Side-chain preferences of a minibinder against a MerR-type protein

The surface that the binder covers is largely helical. It takes in a stretch near the N-terminus of the target, a bacterial HTH merR-type domain-containing protein, along with helices toward the C-terminus and a few loop residues. The binder is a 91-residue minibinder with three helices. All structures described here are computer models, and each effect on binding is a prediction drawn from those models, not a measurement.

Target sequence: MPFTIQDAARRSGLSEPTLRYYEQVGLIGPIDRDPSSGHRRYHEEDLDNLQILSCLRAVGLGIAEMRVYQANRARGRAAAGEQRDLLLRHAERVEAEIVALRVHLEYLNAKAALWDARAQDDDVAEAAANERVQAMYPRLEAMVLK

Starting binder sequence: GKSENEFLLEDIDELFDFVDEVRANPWADERELDDLSQRFKFIFAEIFKYKERTGDVEAYEEFRAKIEEAYREFLDVLANRKEERRAFIYN

This is the structural model for those sequences.
Amino acid sequence: MPFTIQDAARRSGLSEPTLRYYEQVGLIGPIDRDPSSGHRRYHEEDLDNLQILSCLRAVGLGIAEMRVYQANRARGRAAAGEQRDLLLRHAERVEAEIVALRVHLEYLNAKAALWDARAQDDDVAEAAANERVQAMYPRLEAMVLK
Amino acid sequence: GKSENEFLLEDIDELFDFVDEVRANPWADERELDDLSQRFKFIFAEIFKYKERTGDVEAYEEFRAKIEEAYREFLDVLANRKEERRAFIYN
Repeated sequence: MPFTIQDAARRSGLSEPTLRYYEQVGLIGPIDRDPSSGHRRYHEEDLDNLQILSCLRAVGLGIAEMRVYQANRARGRAAAGEQRDLLLRHAERVEAEIVALRVHLEYLNAKAALWDARAQDDDVAEAAANERVQAMYPRLEAMVLK
Repeated sequence: GKSENEFLLEDIDELFDFVDEVRANPWADERELDDLSQRFKFIFAEIFKYKERTGDVEAYEEFRAKIEEAYREFLDVLANRKEERRAFIYN
């Protein structure tokens, strides 16, 4: 028995609007329609494809990259190198995001130490924490400009 | 089942949700912003097709007004991203 759009959303973790959008932009489908109601009918293969897209979305691939991934996937082993390279390029971007997040984390810790010093009325700790926060500004400004 | 109007309202509600998400995260990736821009284009096209098919101008105008509201909020987010990043850093 085919699945409704509600079933597909529940099983994929994607919203119903996203499922409709993905069909329109060609990431999935075309999805079968019930002849009498016109409602979408998702089959097991559609759900498998949606699971793949859900995973790619979760790791941060955009629509353009997901479209390339699906085109390469349709070509099978002939496109294996292209699939590898696509994923490795994205991994490089994820690595850059990890570096940026480490800077954010360091800043949050420095700011928290500043407010802790204020809460303790500890002038020496406050001055040190403020210097630490000030030292972070050039690194954070560089990230804002990117 | 849901009517076509109900599906369109869900699409519009999701636009507001995505705009709220990117507003809350000034470091949202440029590709996430591009995806949201494409979603706006898609939904504008869908409500226009709905009007052409049904002749329901009143529903179309209501949908369009809601999408335009969400879109103005999105443009505000785009215009102020760098200032919001700076505010996070310095406050």

Each variant carries one substitution in the binder and is compared with the baseline, the best design up to that point. The first baseline is the starting design, which cannot be placed on the target with confidence.

With R39M, in helix 2, predicted affinity decreases. Methionine keeps a long side chain but gives up the positive charge. Neither design has a reliable binding geometry, so no particular contact can account for the difference.

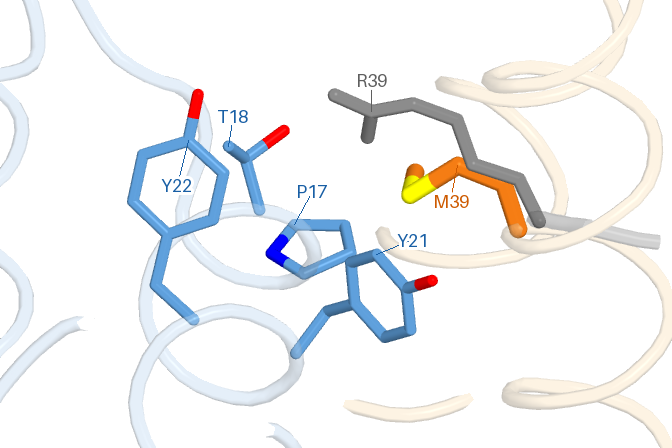
R39M beside target P17, T18, Y21 and Y22, with the old side chain in gray, the new one in orange and target residues in blue. Throughout, dashed lines are the polar contacts of just the one model drawn; the discussion ignores those that don't recur across predictions.

E14R reverses a charge in helix 1 and is computed to be unfavorable. The position of the binder is again uncertain, leaving it open whether the charge or the bulk of arginine is responsible.

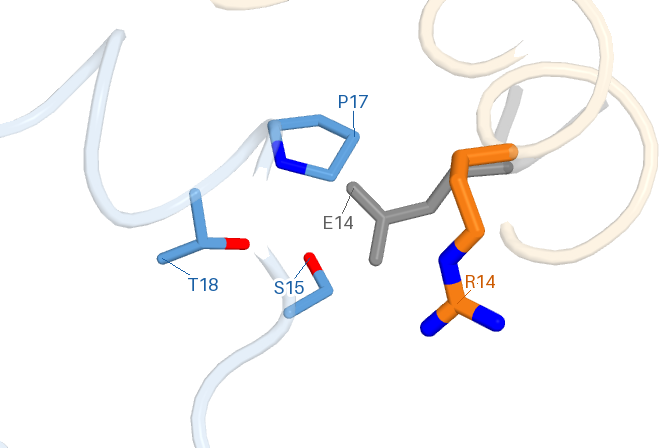
E14R with target S15, P17 and T18.

The opposite reversal in helix 3, R86E, is predicted to diminish binding. Neither charged residue yields a well-defined complex, so the result has no structural explanation, and the starting design remains the baseline.

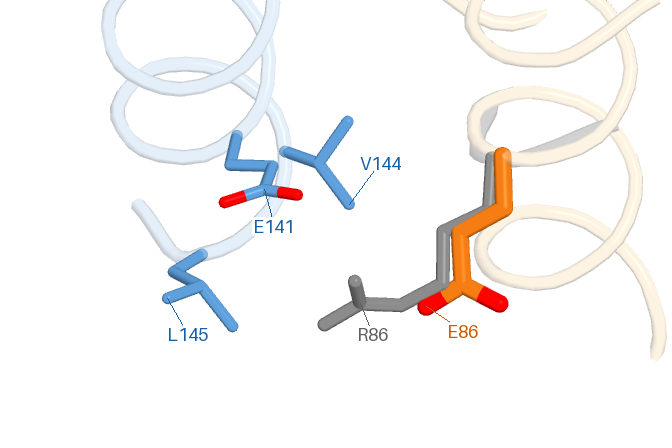
R86E with target E141, V144 and L145.

At the same position, R86L is predicted to boost binding. The binder now adopts a well-defined placement in which its L86 rests against target V144. Since leucine outperforms both arginine and glutamate, a reasonable inference is that this valine prefers a nonpolar neighbor to a charge of either sign. R86L is carried forward.

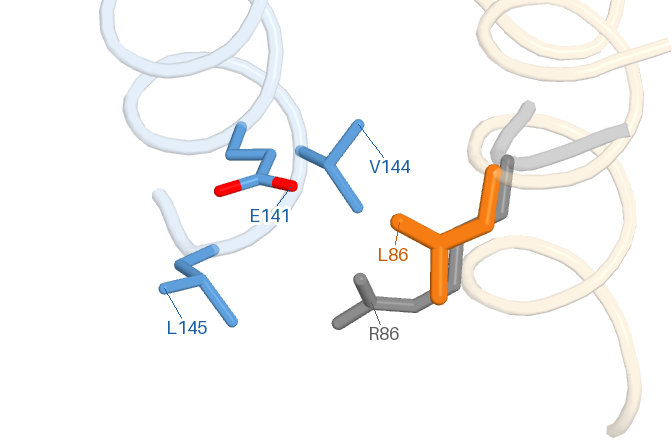
R86L with target E141, V144 and L145.

The modelled interaction gets weaker with R31L, in helix 2. In the baseline, the arginine forms a salt bridge with target E65 and hydrogen bonds with target H90 and the backbone of G60, although it also lies against the like-charged target R93. A leucine side chain can supply none of these polar bonds, which may be why the variant has no dependable placement.

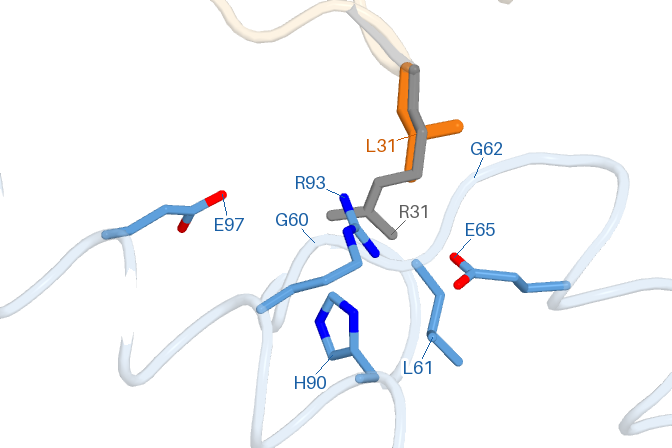
R31L among target G60, E65, H90, R93 and E97.

D35I, one helical turn along, is computed to be strongly unfavorable. The aspartate sits against target G62 and I63 and hydrogen bonds to the backbone of I63. Isoleucine is branched and cannot accept such a bond, and the arrangement of the complex becomes uncertain. The exposed target backbone appears to need a polar partner.

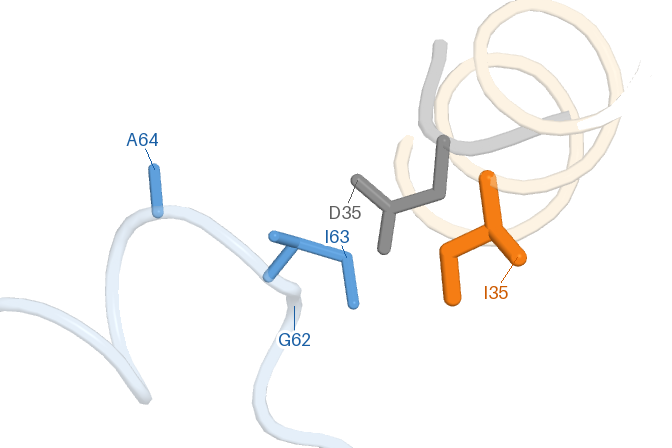
D35I with target G62, I63 and A64.

Predicted affinity decreases sharply with R31S. Serine is polar but probably too short to reach target G60, E65 and H90 as arginine does, and no reliable complex emerges. Taken with the leucine variant, this suggests that binder position 31 benefits from reach combined with a charged, hydrogen-bonding tip.

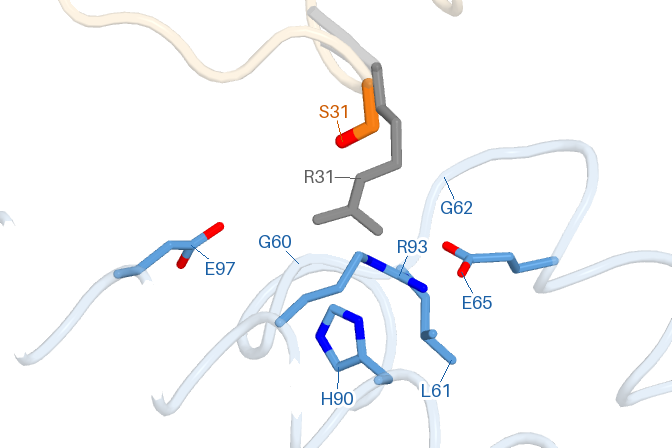
R31S among target G60, E65, H90, R93 and E97.

E14Q makes the modelled interaction much weaker. The baseline glutamate hydrogen bonds to target S15 and T18 while touching P17, whereas the glutamine variant cannot be positioned reliably. The two side chains are nearly the same size, so the likely difference is that a charged carboxylate accepts hydrogen bonds better than a neutral amide.

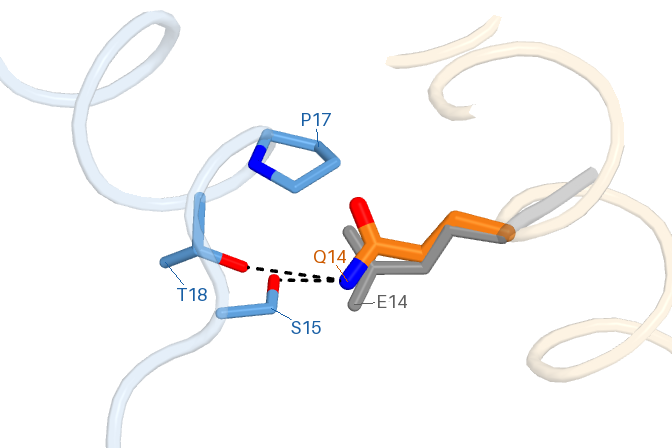
E14Q with target S15, P17 and T18.

E14D, which keeps the charge on a shorter side chain, is predicted to diminish binding greatly. The binding geometry is again unresolved, but aspartate plausibly falls short of target S15 and T18. With arginine, glutamine and aspartate all faring worse, this position seems to require both the charge and the length of glutamate.

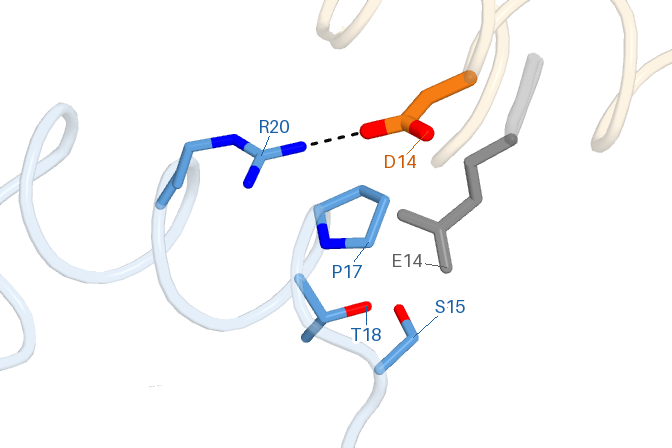
D14 replacing E14 (E14D), with target S15, P17, T18 and R20.

In the loop between the first two binder helices, W27F is computed to be unfavorable. Tryptophan contacts target H104 and V144, residues far apart in sequence. The smaller phenylalanine ring may be unable to span them, though its model is too uncertain to confirm this.

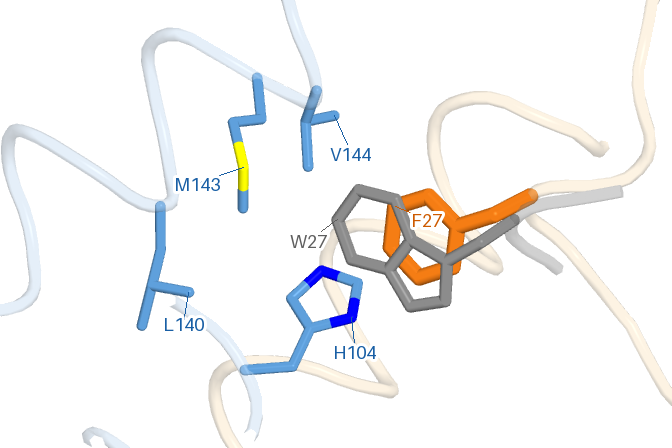
W27F with target H104, L140, M143 and V144.

F88S, in helix 3, brings a large decrease in predicted affinity. Binder F88 lies against target Y107 and also hydrogen bonds to it through the binder backbone. Serine could in principle keep that bond, yet the binder loses its defined placement, which points to the packing of the ring as the important contribution.

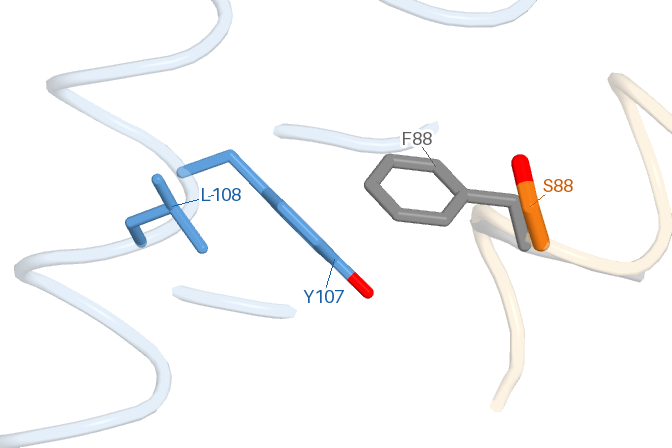
F88S with target Y107 and L108.

With F7E, in helix 1, the modelled interaction gets much stronger. Glutamate preserves the packing and the backbone hydrogen bond that phenylalanine makes with target R20, and adds a salt bridge to target R40. Nearby, binder D11 comes into contact with target P17. An acid presumably suits this pair of arginines better than an aromatic ring does, and the baseline becomes F7E + R86L.

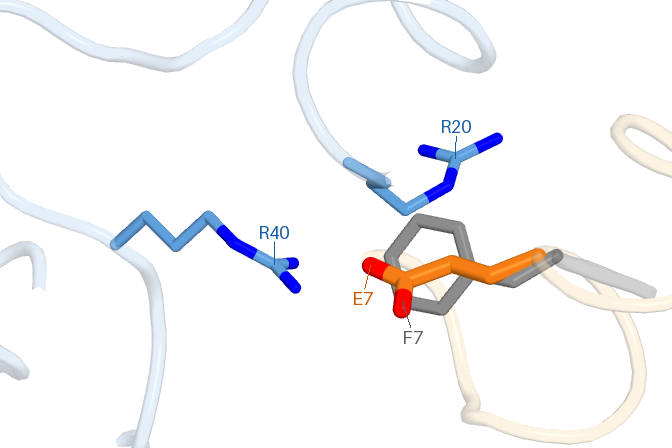
F7E with target R20 and R40.

Q38E, in helix 2, leaves predicted affinity essentially unchanged. Both glutamine and glutamate only graze target Y21, so the added charge apparently has little to act on. The substitution is not retained.

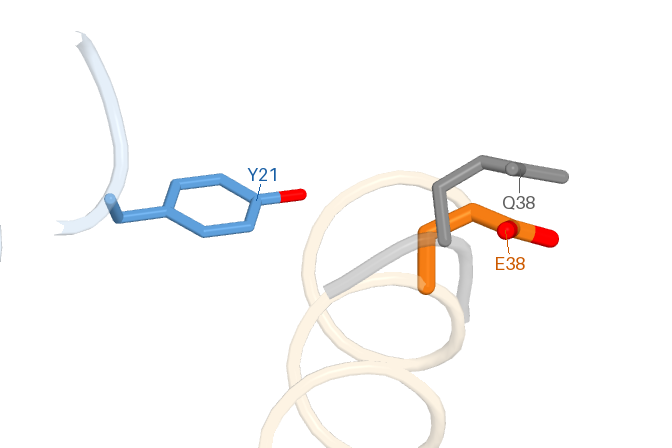
Q38E with target Y21.

Predicted affinity increases with the loop substitution D29F. Aspartate forms a salt bridge with target R93 but also sits near the negative charge of target E97. Phenylalanine instead lies against target E97 and L101, and the added packing and relief from repulsion may outweigh the lost bridge.

Other contacts shift as well, so the cause may not be purely local. Binder R85 gains a hydrogen bond to the backbone of target M143, while binder R39 approaches the like-charged target R57. Binder E7 loses its backbone hydrogen bond to target R20, and binder R31 loses both its bridge to target E65 and its close approach to the charge of target R93. The baseline is now F7E + D29F + R86L.

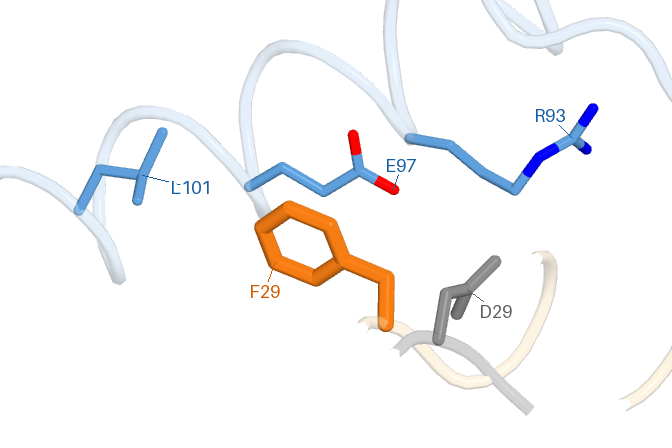
D29F with target R93, E97 and L101.

E7V is predicted to diminish binding. In the current baseline, the glutamate forms salt bridges with both target R20 and R40, and valine keeps only the packing against R20. New hydrogen bonds from binder R85 to the backbone of target V144 and K146 do not appear to compensate. Valine and phenylalanine both trail glutamate, supporting the inference that negative charge matters here.

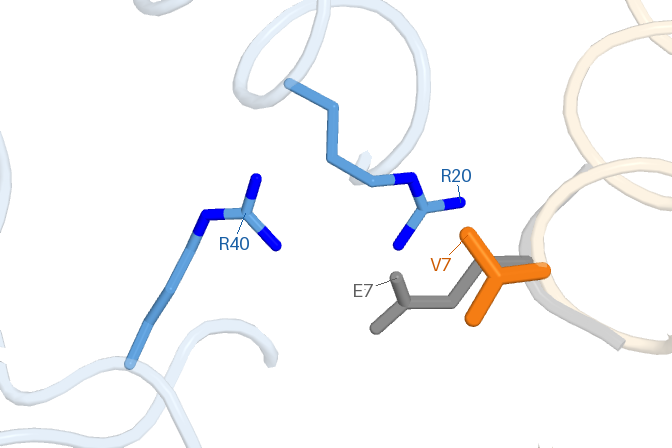
E7V with target R20 and R40.

R85V, in helix 3, is computed to be highly unfavorable. Valine still touches target V144 but lacks the hydrogen bond from arginine to the backbone of target M143. Binder L86 shifts from target V144 to E141, and binder Y90 loses its packing against that glutamate. Binder W27 and K82 gain contacts with target L140 and L145, respectively, apparently to insufficient effect. The arginine may help hold this end of the helix in register.

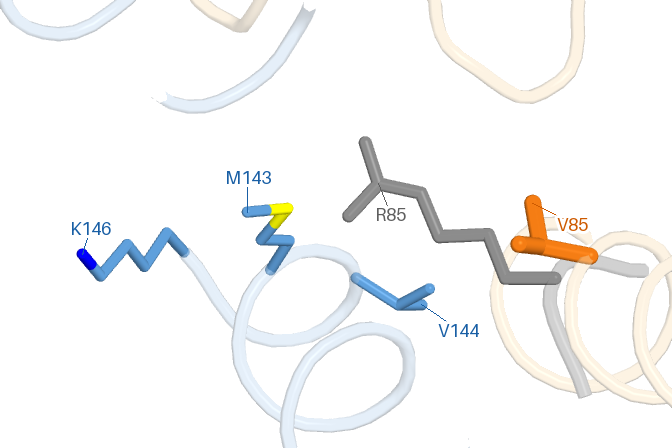
R85V with target M143, V144 and K146.

The best design of the series is F7E + D29F + R86L, which has a confidently modelled interface and is predicted to bind far better than the starting design.

Final binder sequence: GKSENEELLEDIDELFDFVDEVRANPWAFERELDDLSQRFKFIFAEIFKYKERTGDVEAYEEFRAKIEEAYREFLDVLANRKEERLAFIYN

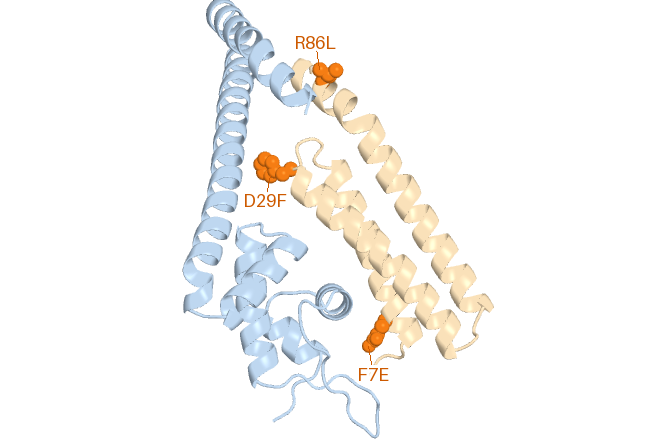
The whole final complex, with the target in pale blue, the binder in pale orange and the side chains that differ from the start as orange spheres.

Against the N-terminal region of this target, the predictions favor acidic side chains on binder helix 1. Glutamate at position 7 pairs with target R20 and R40, and binder E10 and D11 form further bridges to R20. Position 14 also calls for glutamate, whose length and charge seem matched to target S15 and T18. On helix 2, the preferred residues are polar: arginine at 31, which bridges to target E97 in the final model, and arginine at 39, which hydrogen bonds to target T18. Aspartate is favored over isoleucine at 35, although its bond to the target backbone is seen only in an earlier baseline.

Against the C-terminal helices, the predictions mostly favor large nonpolar side chains: tryptophan at binder position 27 on target H104, M143 and V144, phenylalanine at 29 on target E97 and L101, leucine at 86 on target V144, and phenylalanine at 88 on target Y107. Arginine at 85 complements them by reaching the target backbone. The changes to avoid, by these predictions, are shrinking the aromatic residues at 27 and 88, placing a charge at 86, shortening or neutralizing the glutamate at 14, and trading the polar bonds at 7, 31, 35, 39 or 85 for hydrophobic side chains.